Reading an antibody interface on HycH

An asparagine on a helix of HycH, the formate hydrogenlyase maturation protein of Gammaproteobacteria, meets all three heavy-chain binding loops of the antibody Fv considered here. Every structure and effect described comes from computational prediction, and no binding has been measured.

Target sequence: MADQVFFYRLSRKFVDEQFDVPEEAKEVMYYSLAIGHHLGIVDCLSADLVCPLTGYRDWVAKLPEGSEARRKMEGFLTFGEITVYREHCHMLACAFDRLRKAQGVLDEQQLGWTDTFMDQLTALYNDPHMYLMVRSR

Starting design: VH: EVQLVQSGAEVKKPGESLKISCKGSGYKFTYYIIGWVRQMPGKGLEWMGMIIPSNSETYYSEKFKVQVTISADKSISTAYLQWSSLKASDTAMYYCARQGRNILEPLAYWGQGTLVTVSS VL: DIVMTQTPLSLSVTPGQPASISCRSSQSLVDSDGYTGLHWYLQKPGQSPQLLIYEASNRYSGVPDRFSGSGSGTDFTLKISRVEAEDVGVYYCMQSNRNIYTFGQGTKVEIK

The two are predicted to dock like this:
Amino acid sequence: MADQVFFYRLSRKFVDEQFDVPEEAKEVMYYSLAIGHHLGIVDCLSADLVCPLTGYRDWVAKLPEGSEARRKMEGFLTFGEITVYREHCHMLACAFDRLRKAQGVLDEQQLGWTDTFMDQLTALYNDPHMYLMVRSR
Amino acid sequence: EVQLVQSGAEVKKPGESLKISCKGSGYKFTYYIIGWVRQMPGKGLEWMGMIIPSNSETYYSEKFKVQVTISADKSISTAYLQWSSLKASDTAMYYCARQGRNILEPLAYWGQGTLVTVSS
Amino acid sequence: DIVMTQTPLSLSVTPGQPASISCRSSQSLVDSDGYTGLHWYLQKPGQSPQLLIYEASNRYSGVPDRFSGSGSGTDFTLKISRVEAEDVGVYYCMQSNRNIYTFGQGTKVEIK
């Protein structure tokens, strides 16, 4: 298993075919096209959030057991990838805001990851062309 | 620290144009919606509209839809509210406001306000 | 635009006593995603408005626990369990449905 988890903020806007795609990004781009996503992958090839796999697991485990948010985030651990769209933003934002406000639950590093993830969710919710892809590479 | 700093007070005559500003700092400007709120002297708050800076989409209250223009310049992290022809009834305090740290918290950070006085 | 109606429009309260403000919307504020876009603001004299309660019942950061919000659908209530001198100002409800927001008329709270 790869040792890092990458949160890519992506756009559905079409990117010019002439754009030079780095080799490490091609897998993300081809997968996105195969499931009907377009093209703004190139604009967001750097991950806005990166965390260690063990840290991700510990962080997600702090969400309430059985919650929809926990199931969504655990999907990465089960399937190696998840995609977050606008329709997931309200549910995830509710859960992580509640978690962020719980005294003594998250450590400083996890608070930082939560704040960054909440920023990404806000951007997604505001701009209908954006989505997130969470991957091991 | 998140800050919204608005342009200074304005004294204008009816028929003049005006563009007031709201500069955001301490955050990723294009991630968050900026709204504008009017408060006439002695009156309550009125939401005027908002802008999504990442794509320049705007939304207006029906009341203000043809009366003002909301815009942004993301290169300088600044939102604008402008009138092509002011009326005396435009005399008011105008606030800009930003979403909070999540989508659940609309209008959580507020500018200091810009007083606009329109009189003969 | 959704109309928001507050009652009362003015309230005089003895310090230490409870206060309650009602807000009614012209249509339901629960959307298909379960989001309840109802929020409460306080504008203290001479200040910009400040967020108190978001999504009907959640206290914003730094807001004392004497403030609470409740309600669903079209009927919402803000309660202050024991009013203090610093709670003086005008309280507004606001709805935030799909990119068009509206404020209630405001409720002025004063100390007797």

Antibody residues carry H: for the heavy chain or L: for the light chain, and target residues have no prefix. Numbering runs sequentially along each chain. At the start, CDR-H1 and CDR-H2 flank the asparagine, N126, while CDR-H3 lies across the helical surface bearing A93, D97 and T122. The light chain meets H90, D97 and K101. Each mutant is made from, and compared with, the best design so far, called the incumbent.

H:L104N puts an amide in place of a CDR-H3 leucine that rests against H90 and C94. Modelled in complex with the target, the mutant seems no different as a binder, and the incumbent stays. The asparagine hydrogen-bonds to H90, while H:Q99 and H:R101 add contacts, which may offset the lost packing.

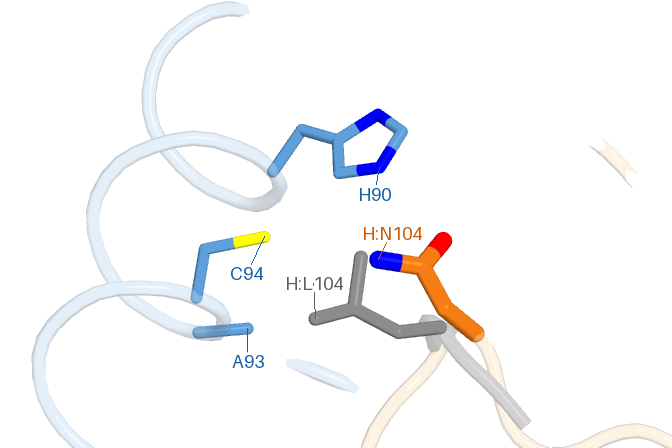
H:L104N beside H90, A93 and C94, with the old side chain gray, the new one orange and target residues blue. The close-ups each come from a single predicted structure, whose polar contacts are dashed; the text goes by what most predictions agree on, which may be fewer bonds.

H:I103L moves the branch point of a side chain that touches C89, H90, A93, T122 and Y125. Computationally, the mutant binds comparably to the incumbent and is not kept. Leucine retains those neighbors, reaches L121 and makes a backbone hydrogen bond to T122. Extra contacts evidently need not improve a design.

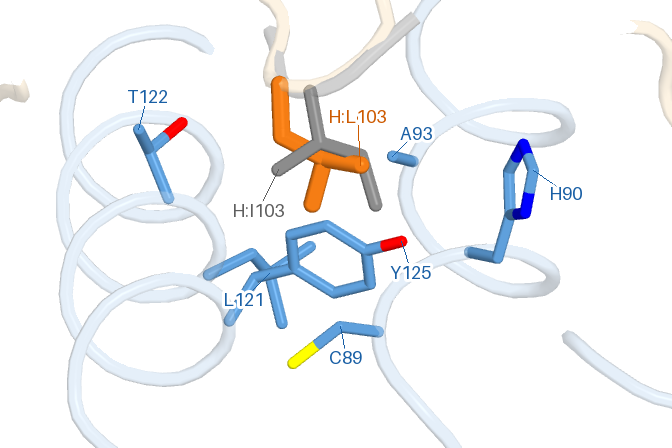
H:I103L among C89, H90, A93, L121, T122 and Y125.

H:N102D+L:Y35L alters an asparagine that hydrogen-bonds to D97 and touches M118, together with a CDR-L1 tyrosine lying against H90. The pair yields a binder predicted to grip far less firmly, and it is dropped. The complex cannot be modelled reliably. A carboxylate beside D97 would plausibly be repelled, but losing the aromatic ring at H90 could also be responsible.

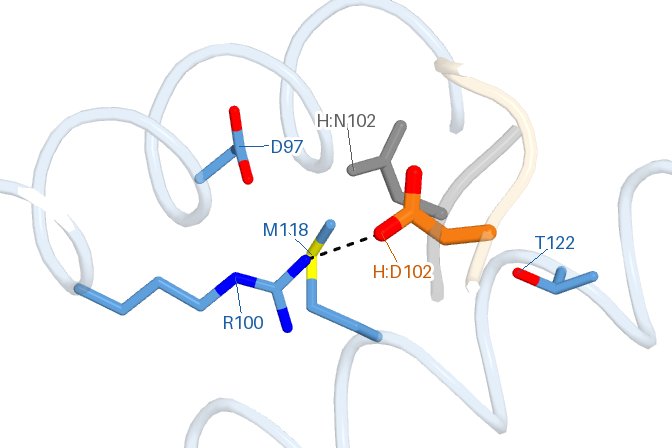
H:N102D with D97, R100, M118 and T122.

H:Y32R+H:E105R replaces a CDR-H1 tyrosine that hydrogen-bonds to D119 and touches T122, and a CDR-H3 glutamate close to the like-charged D97. In the model this mutant appears to be a weaker binder, and it is set aside. The arginines form salt bridges with D119 and D97 respectively, but H:R105 also approaches the positive K101, and H:N102 loses its packing against D97. One repulsion may simply have been traded for another, and exposed salt bridges often barely repay the cost of shedding water.

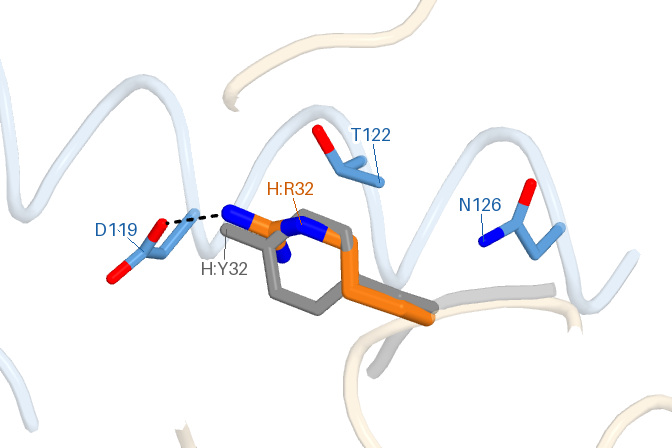
H:Y32R with D119, T122 and N126.

H:N102H+L:G34S changes the asparagine at D97 and M118, along with a CDR-L1 glycine that has no stable target contact. Computed binding is on a par with the incumbent, which remains. Histidine hydrogen-bonds to the backbone of A93 and lies against C94, D97 and M118, while the serine stays out of contact. H:102 thus seems able to accommodate a larger polar residue.

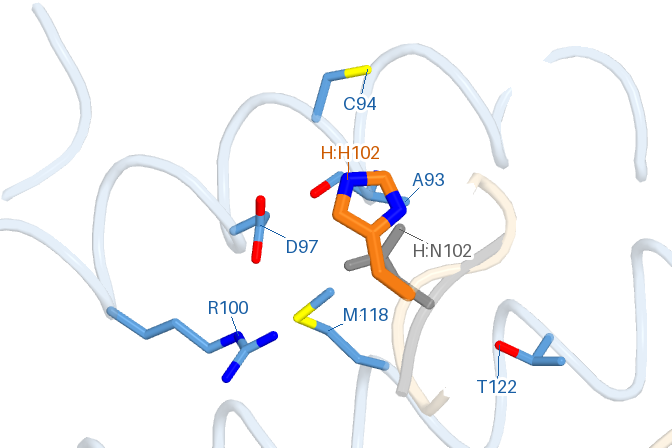
H:N102H among A93, C94, D97 and M118.

H:I103P+L:N97L replaces the isoleucine touching C89, H90, A93, T122 and Y125, and a CDR-L3 asparagine with no lasting target contact. The resulting binder is predicted to grip more firmly and becomes the incumbent. Proline keeps only A93, T122 and Y125, and L:L97 makes no regular contact. Because proline restricts the backbone, it may hold CDR-H3 in its bound shape, although an indirect contribution from L:N97L cannot be excluded.

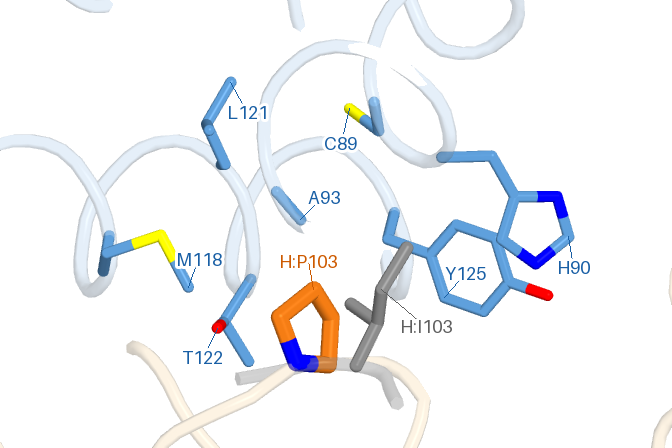
H:I103P among C89, H90, A93, T122 and Y125.

H:Y31F+H:S54I removes two hydroxyl groups. The CDR-H1 tyrosine hydrogen-bonds to R9 and D48 and lies against R9, D119, Q120 and A123, while the CDR-H2 serine hydrogen-bonds to D127. Modelled with the target, the mutant is seemingly a stronger binder, and both mutations are carried forward. Phenylalanine still touches R9, D119 and A123 and keeps the backbone hydrogen bond to N126, and isoleucine reaches M130. Nonpolar burial may be worth more here than hydrogen bonds that water can replace, though the two mutations cannot be credited separately.

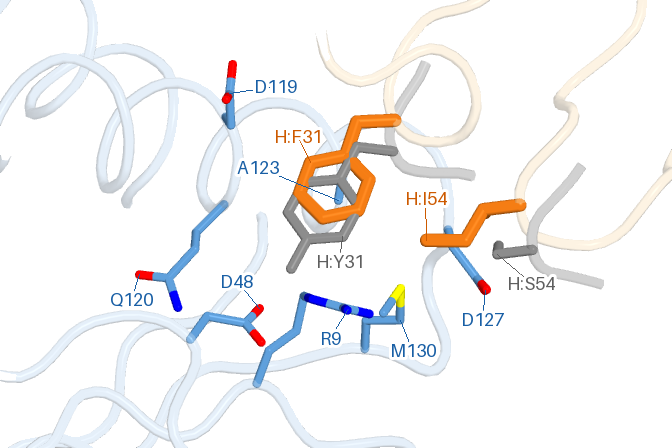
H:Y31F+H:S54I with R9, D48, D119, A123, D127 and M130.

H:R101G+H:P103S changes a CDR-H3 arginine near the like-charged R100, and the proline resting on A93 and Y125. Computationally, the mutant binds very unfavorably compared with the incumbent and is discarded. The antibody sits differently, with H:G101 grazing N126 and H:S103 hydrogen-bonding to D127 and H129. Both mutations add backbone freedom, so the loop may no longer hold the shape that fits the original site.

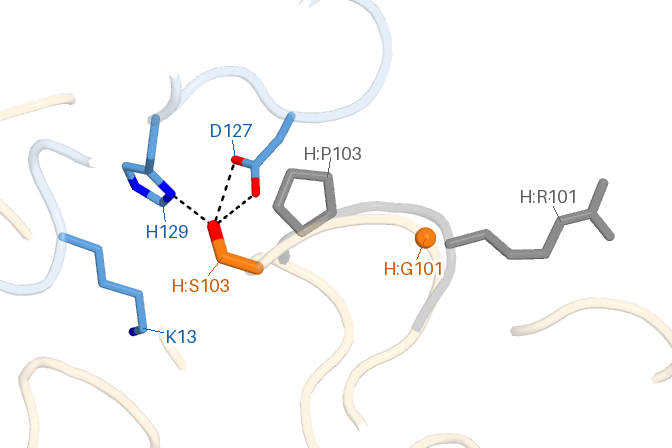
H:R101G+H:P103S near K13, D127 and H129, with the old binder laid onto the new pose.

H:A108G removes a methyl group near the base of CDR-H3, where alanine has no persistent contact with the target. It yields a binder expected to grip more firmly, which takes over as the incumbent. Glycine makes no such contact either, but H:I54 now touches D127 and L:E55 settles against H90. The effect is presumably indirect, perhaps a small adjustment in how the loops or the two domains sit.

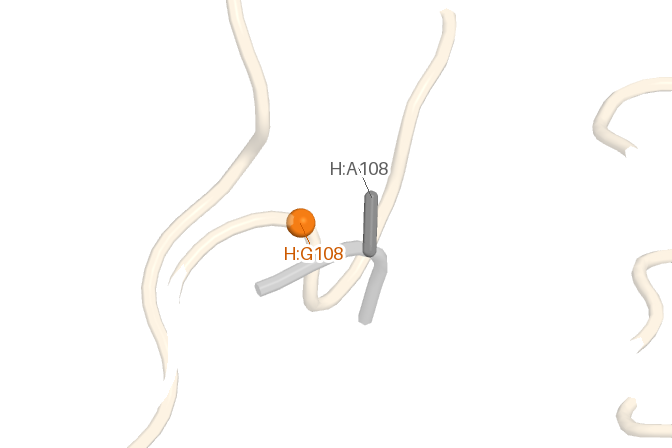
H:A108G, with no target residue near enough to be drawn.

H:F31Y+L:I100L adds a hydroxyl to the ring touching R9, D119 and A123, and changes a CDR-L3 isoleucine that does not engage the target. The modelled mutant appears to be a weaker binder and is not retained. Tyrosine recovers the hydrogen bonds to R9 and D48, while L:L100 remains out of contact. Those bonds may not cover the cost of desolvating charged partners, although the light-chain mutation could also matter.

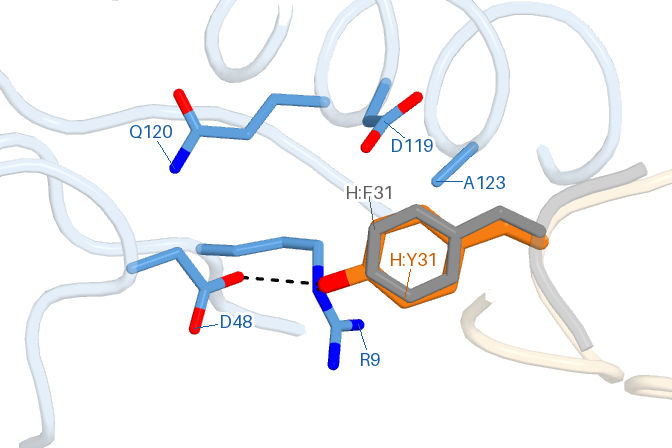
H:F31Y with R9, D48, D119, Q120 and A123.

H:R101Q+L:D33I removes two charges. In the incumbent, the arginine forms a salt bridge with D115, lies along R100 and hydrogen-bonds to it through the backbone; the CDR-L1 aspartate has no regular target partner. Computed binding compares unfavorably, so the incumbent stands. Glutamine only brushes R100 and M118, and L:I33 meets H90 as L:E55 loses its hold on that histidine. Either the missing salt bridge or the disturbance at H90 could account for the decline.

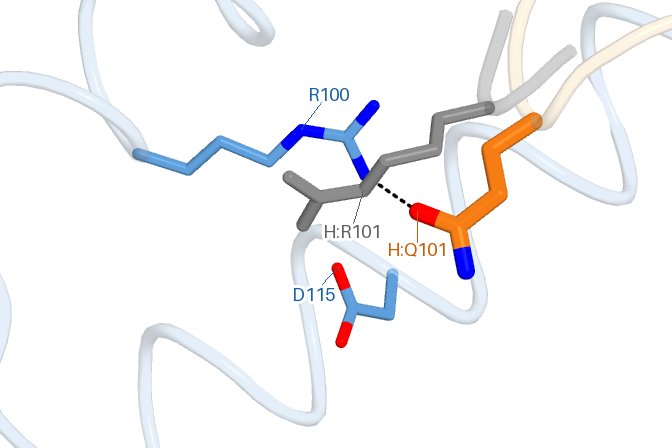
H:R101Q beside R100 and D115.

H:Q99H replaces the CDR-H3 glutamine that hydrogen-bonds to N126. This single mutation gives a far looser predicted grip and is rejected. Histidine leans on T122 instead, H:F31 loses its backbone bond to N126, and H:I54 leaves D127 and M130. New contacts with D48 and D127 do not compensate. The glutamine amide probably helps position the neighboring loops around N126, a job the bulkier ring seems unable to do.

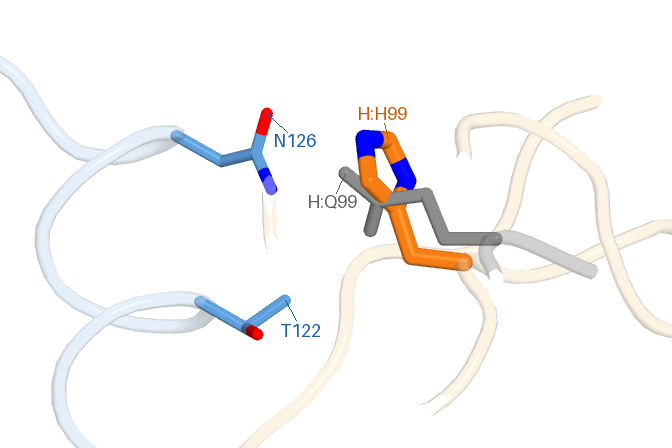
H:Q99H beside T122 and N126.

H:K28R+H:R101G changes a CDR-H1 lysine that just reaches D119, and the arginine engaging R100 and D115. In the modelled complex the mutant seems a weaker binder, and neither mutation is kept. H:R28 lies near the positive R9, while glycine preserves only the backbone bond to R100. Repulsion and the loss of the D115 salt bridge are both plausible costs.

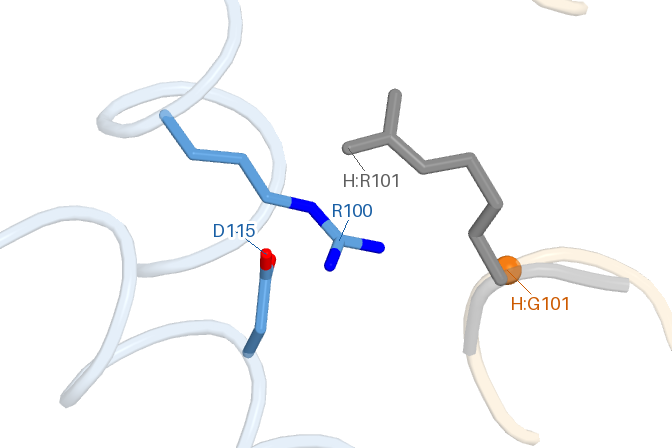
H:R101G beside R100 and D115.

H:F31Y+H:P103L alters the phenylalanine against R9, D119 and A123 and the proline against A93, T122 and Y125. Computationally, the mutant binds less favorably than the incumbent, which stays. Tyrosine again bonds to R9 and D48, and leucine extends to C89, H90 and L121, but H:R101 loses its backbone bond to R100 and H:L104 shifts off H90. The larger side chain may rearrange CDR-H3, though the tyrosine could equally carry the penalty.

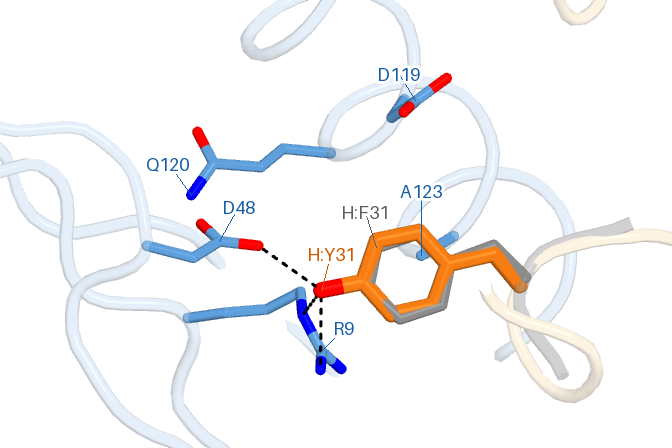
H:F31Y among R9, D48, D119, Q120 and A123.

H:F31R+L:Y35L replaces two aromatic residues, one lying on R9, D119 and A123 and the other on H90. The pair yields a binder predicted to grip much less firmly, and it is dropped. No dependable binding arrangement emerges. Arginine could be repelled by R9, but both mutants containing L:Y35L fare this way, which casts suspicion on that mutation without isolating it.

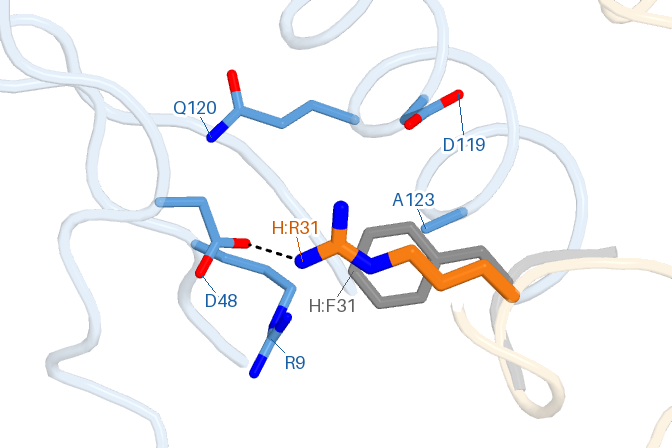
H:F31R with R9, D48, D119, Q120 and A123.

H:Q99I+H:R101Y exchanges the glutamine bonded to N126 and the arginine paired with D115. Modelled with the target, this mutant is seemingly a far weaker binder and is discarded. Its placement is too uncertain to assign contacts. Isoleucine has no side-chain hydrogen-bonding group and tyrosine no positive charge, so both polar links are probably lost.

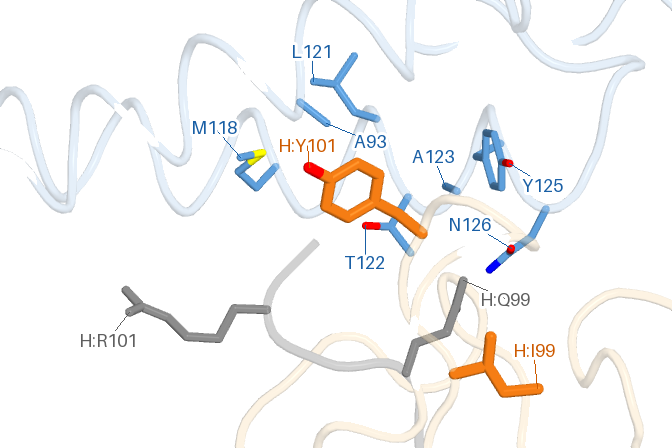
H:Q99I+H:R101Y laid onto the earlier design's pose, near A93, M118, T122, Y125 and N126.

H:F31Y+H:R101N changes the ring touching R9, D119 and A123, and shortens the residue contacting R100 and D115. Computed binding is less favorable, and the incumbent is retained. Tyrosine bonds to R9 and D48, while asparagine keeps only the backbone bond to R100. The result fits a preference for a long cation that reaches D115, although the added hydroxyl may contribute.

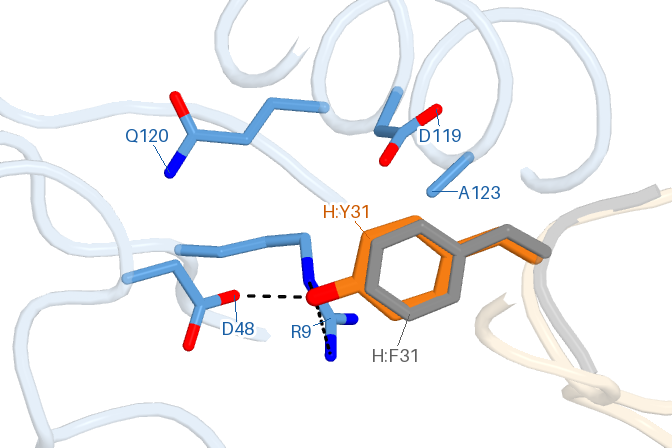
H:F31Y beside R9, D48, D119, Q120 and A123.

The best design of the series carries H:Y31F+H:S54I+H:I103P+H:A108G+L:N97L. It is predicted to bind far better than the start, and its interface is modelled with confidence.

Final design: VH: EVQLVQSGAEVKKPGESLKISCKGSGYKFTFYIIGWVRQMPGKGLEWMGMIIPINSETYYSEKFKVQVTISADKSISTAYLQWSSLKASDTAMYYCARQGRNPLEPLGYWGQGTLVTVSS VL: DIVMTQTPLSLSVTPGQPASISCRSSQSLVDSDGYTGLHWYLQKPGQSPQLLIYEASNRYSGVPDRFSGSGSGTDFTLKISRVEAEDVGVYYCMQSLRNIYTFGQGTKVEIK

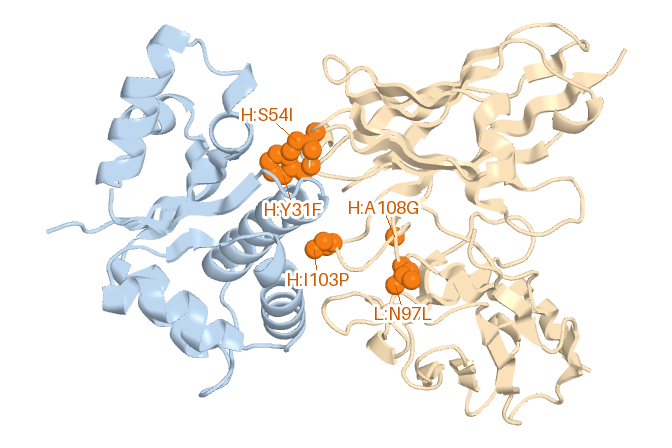
The whole final complex, with the target pale blue, the binder pale orange and side chains that differ from the start as orange spheres.

The predictions favor a binder that holds N126 with the amide of H:Q99 and the backbone of H:31, with H:I33 and H:I52 packed alongside. Around this center they favor nonpolar side chains: phenylalanine at H:31 against R9, D119 and A123, isoleucine at H:54 against D127 and M130, and proline at H:103 against A93, T122 and Y125. Each of those three preferences rests on paired mutations, as does leucine at L:97. Only glycine at H:108 shows a benefit alone, apparently without touching the target.

The favored design also meets the target's aspartates with H:Y32 at D119, H:R101 at D115, and H:N102 and L:Y54 at D97, while L:Y35, L:E55 and H:L104 surround H90. Histidine at H:102 and asparagine at H:104 appear tolerated. The predictions argue most directly against replacing H:Q99. With less certainty, they discourage removing H:R101 or L:Y35, loosening the tip of CDR-H3, and placing a new acid beside D97 or a positive charge beside R9 or K101. On this surface of mixed charge, an added hydrogen bond or salt bridge is not enough to expect tighter binding.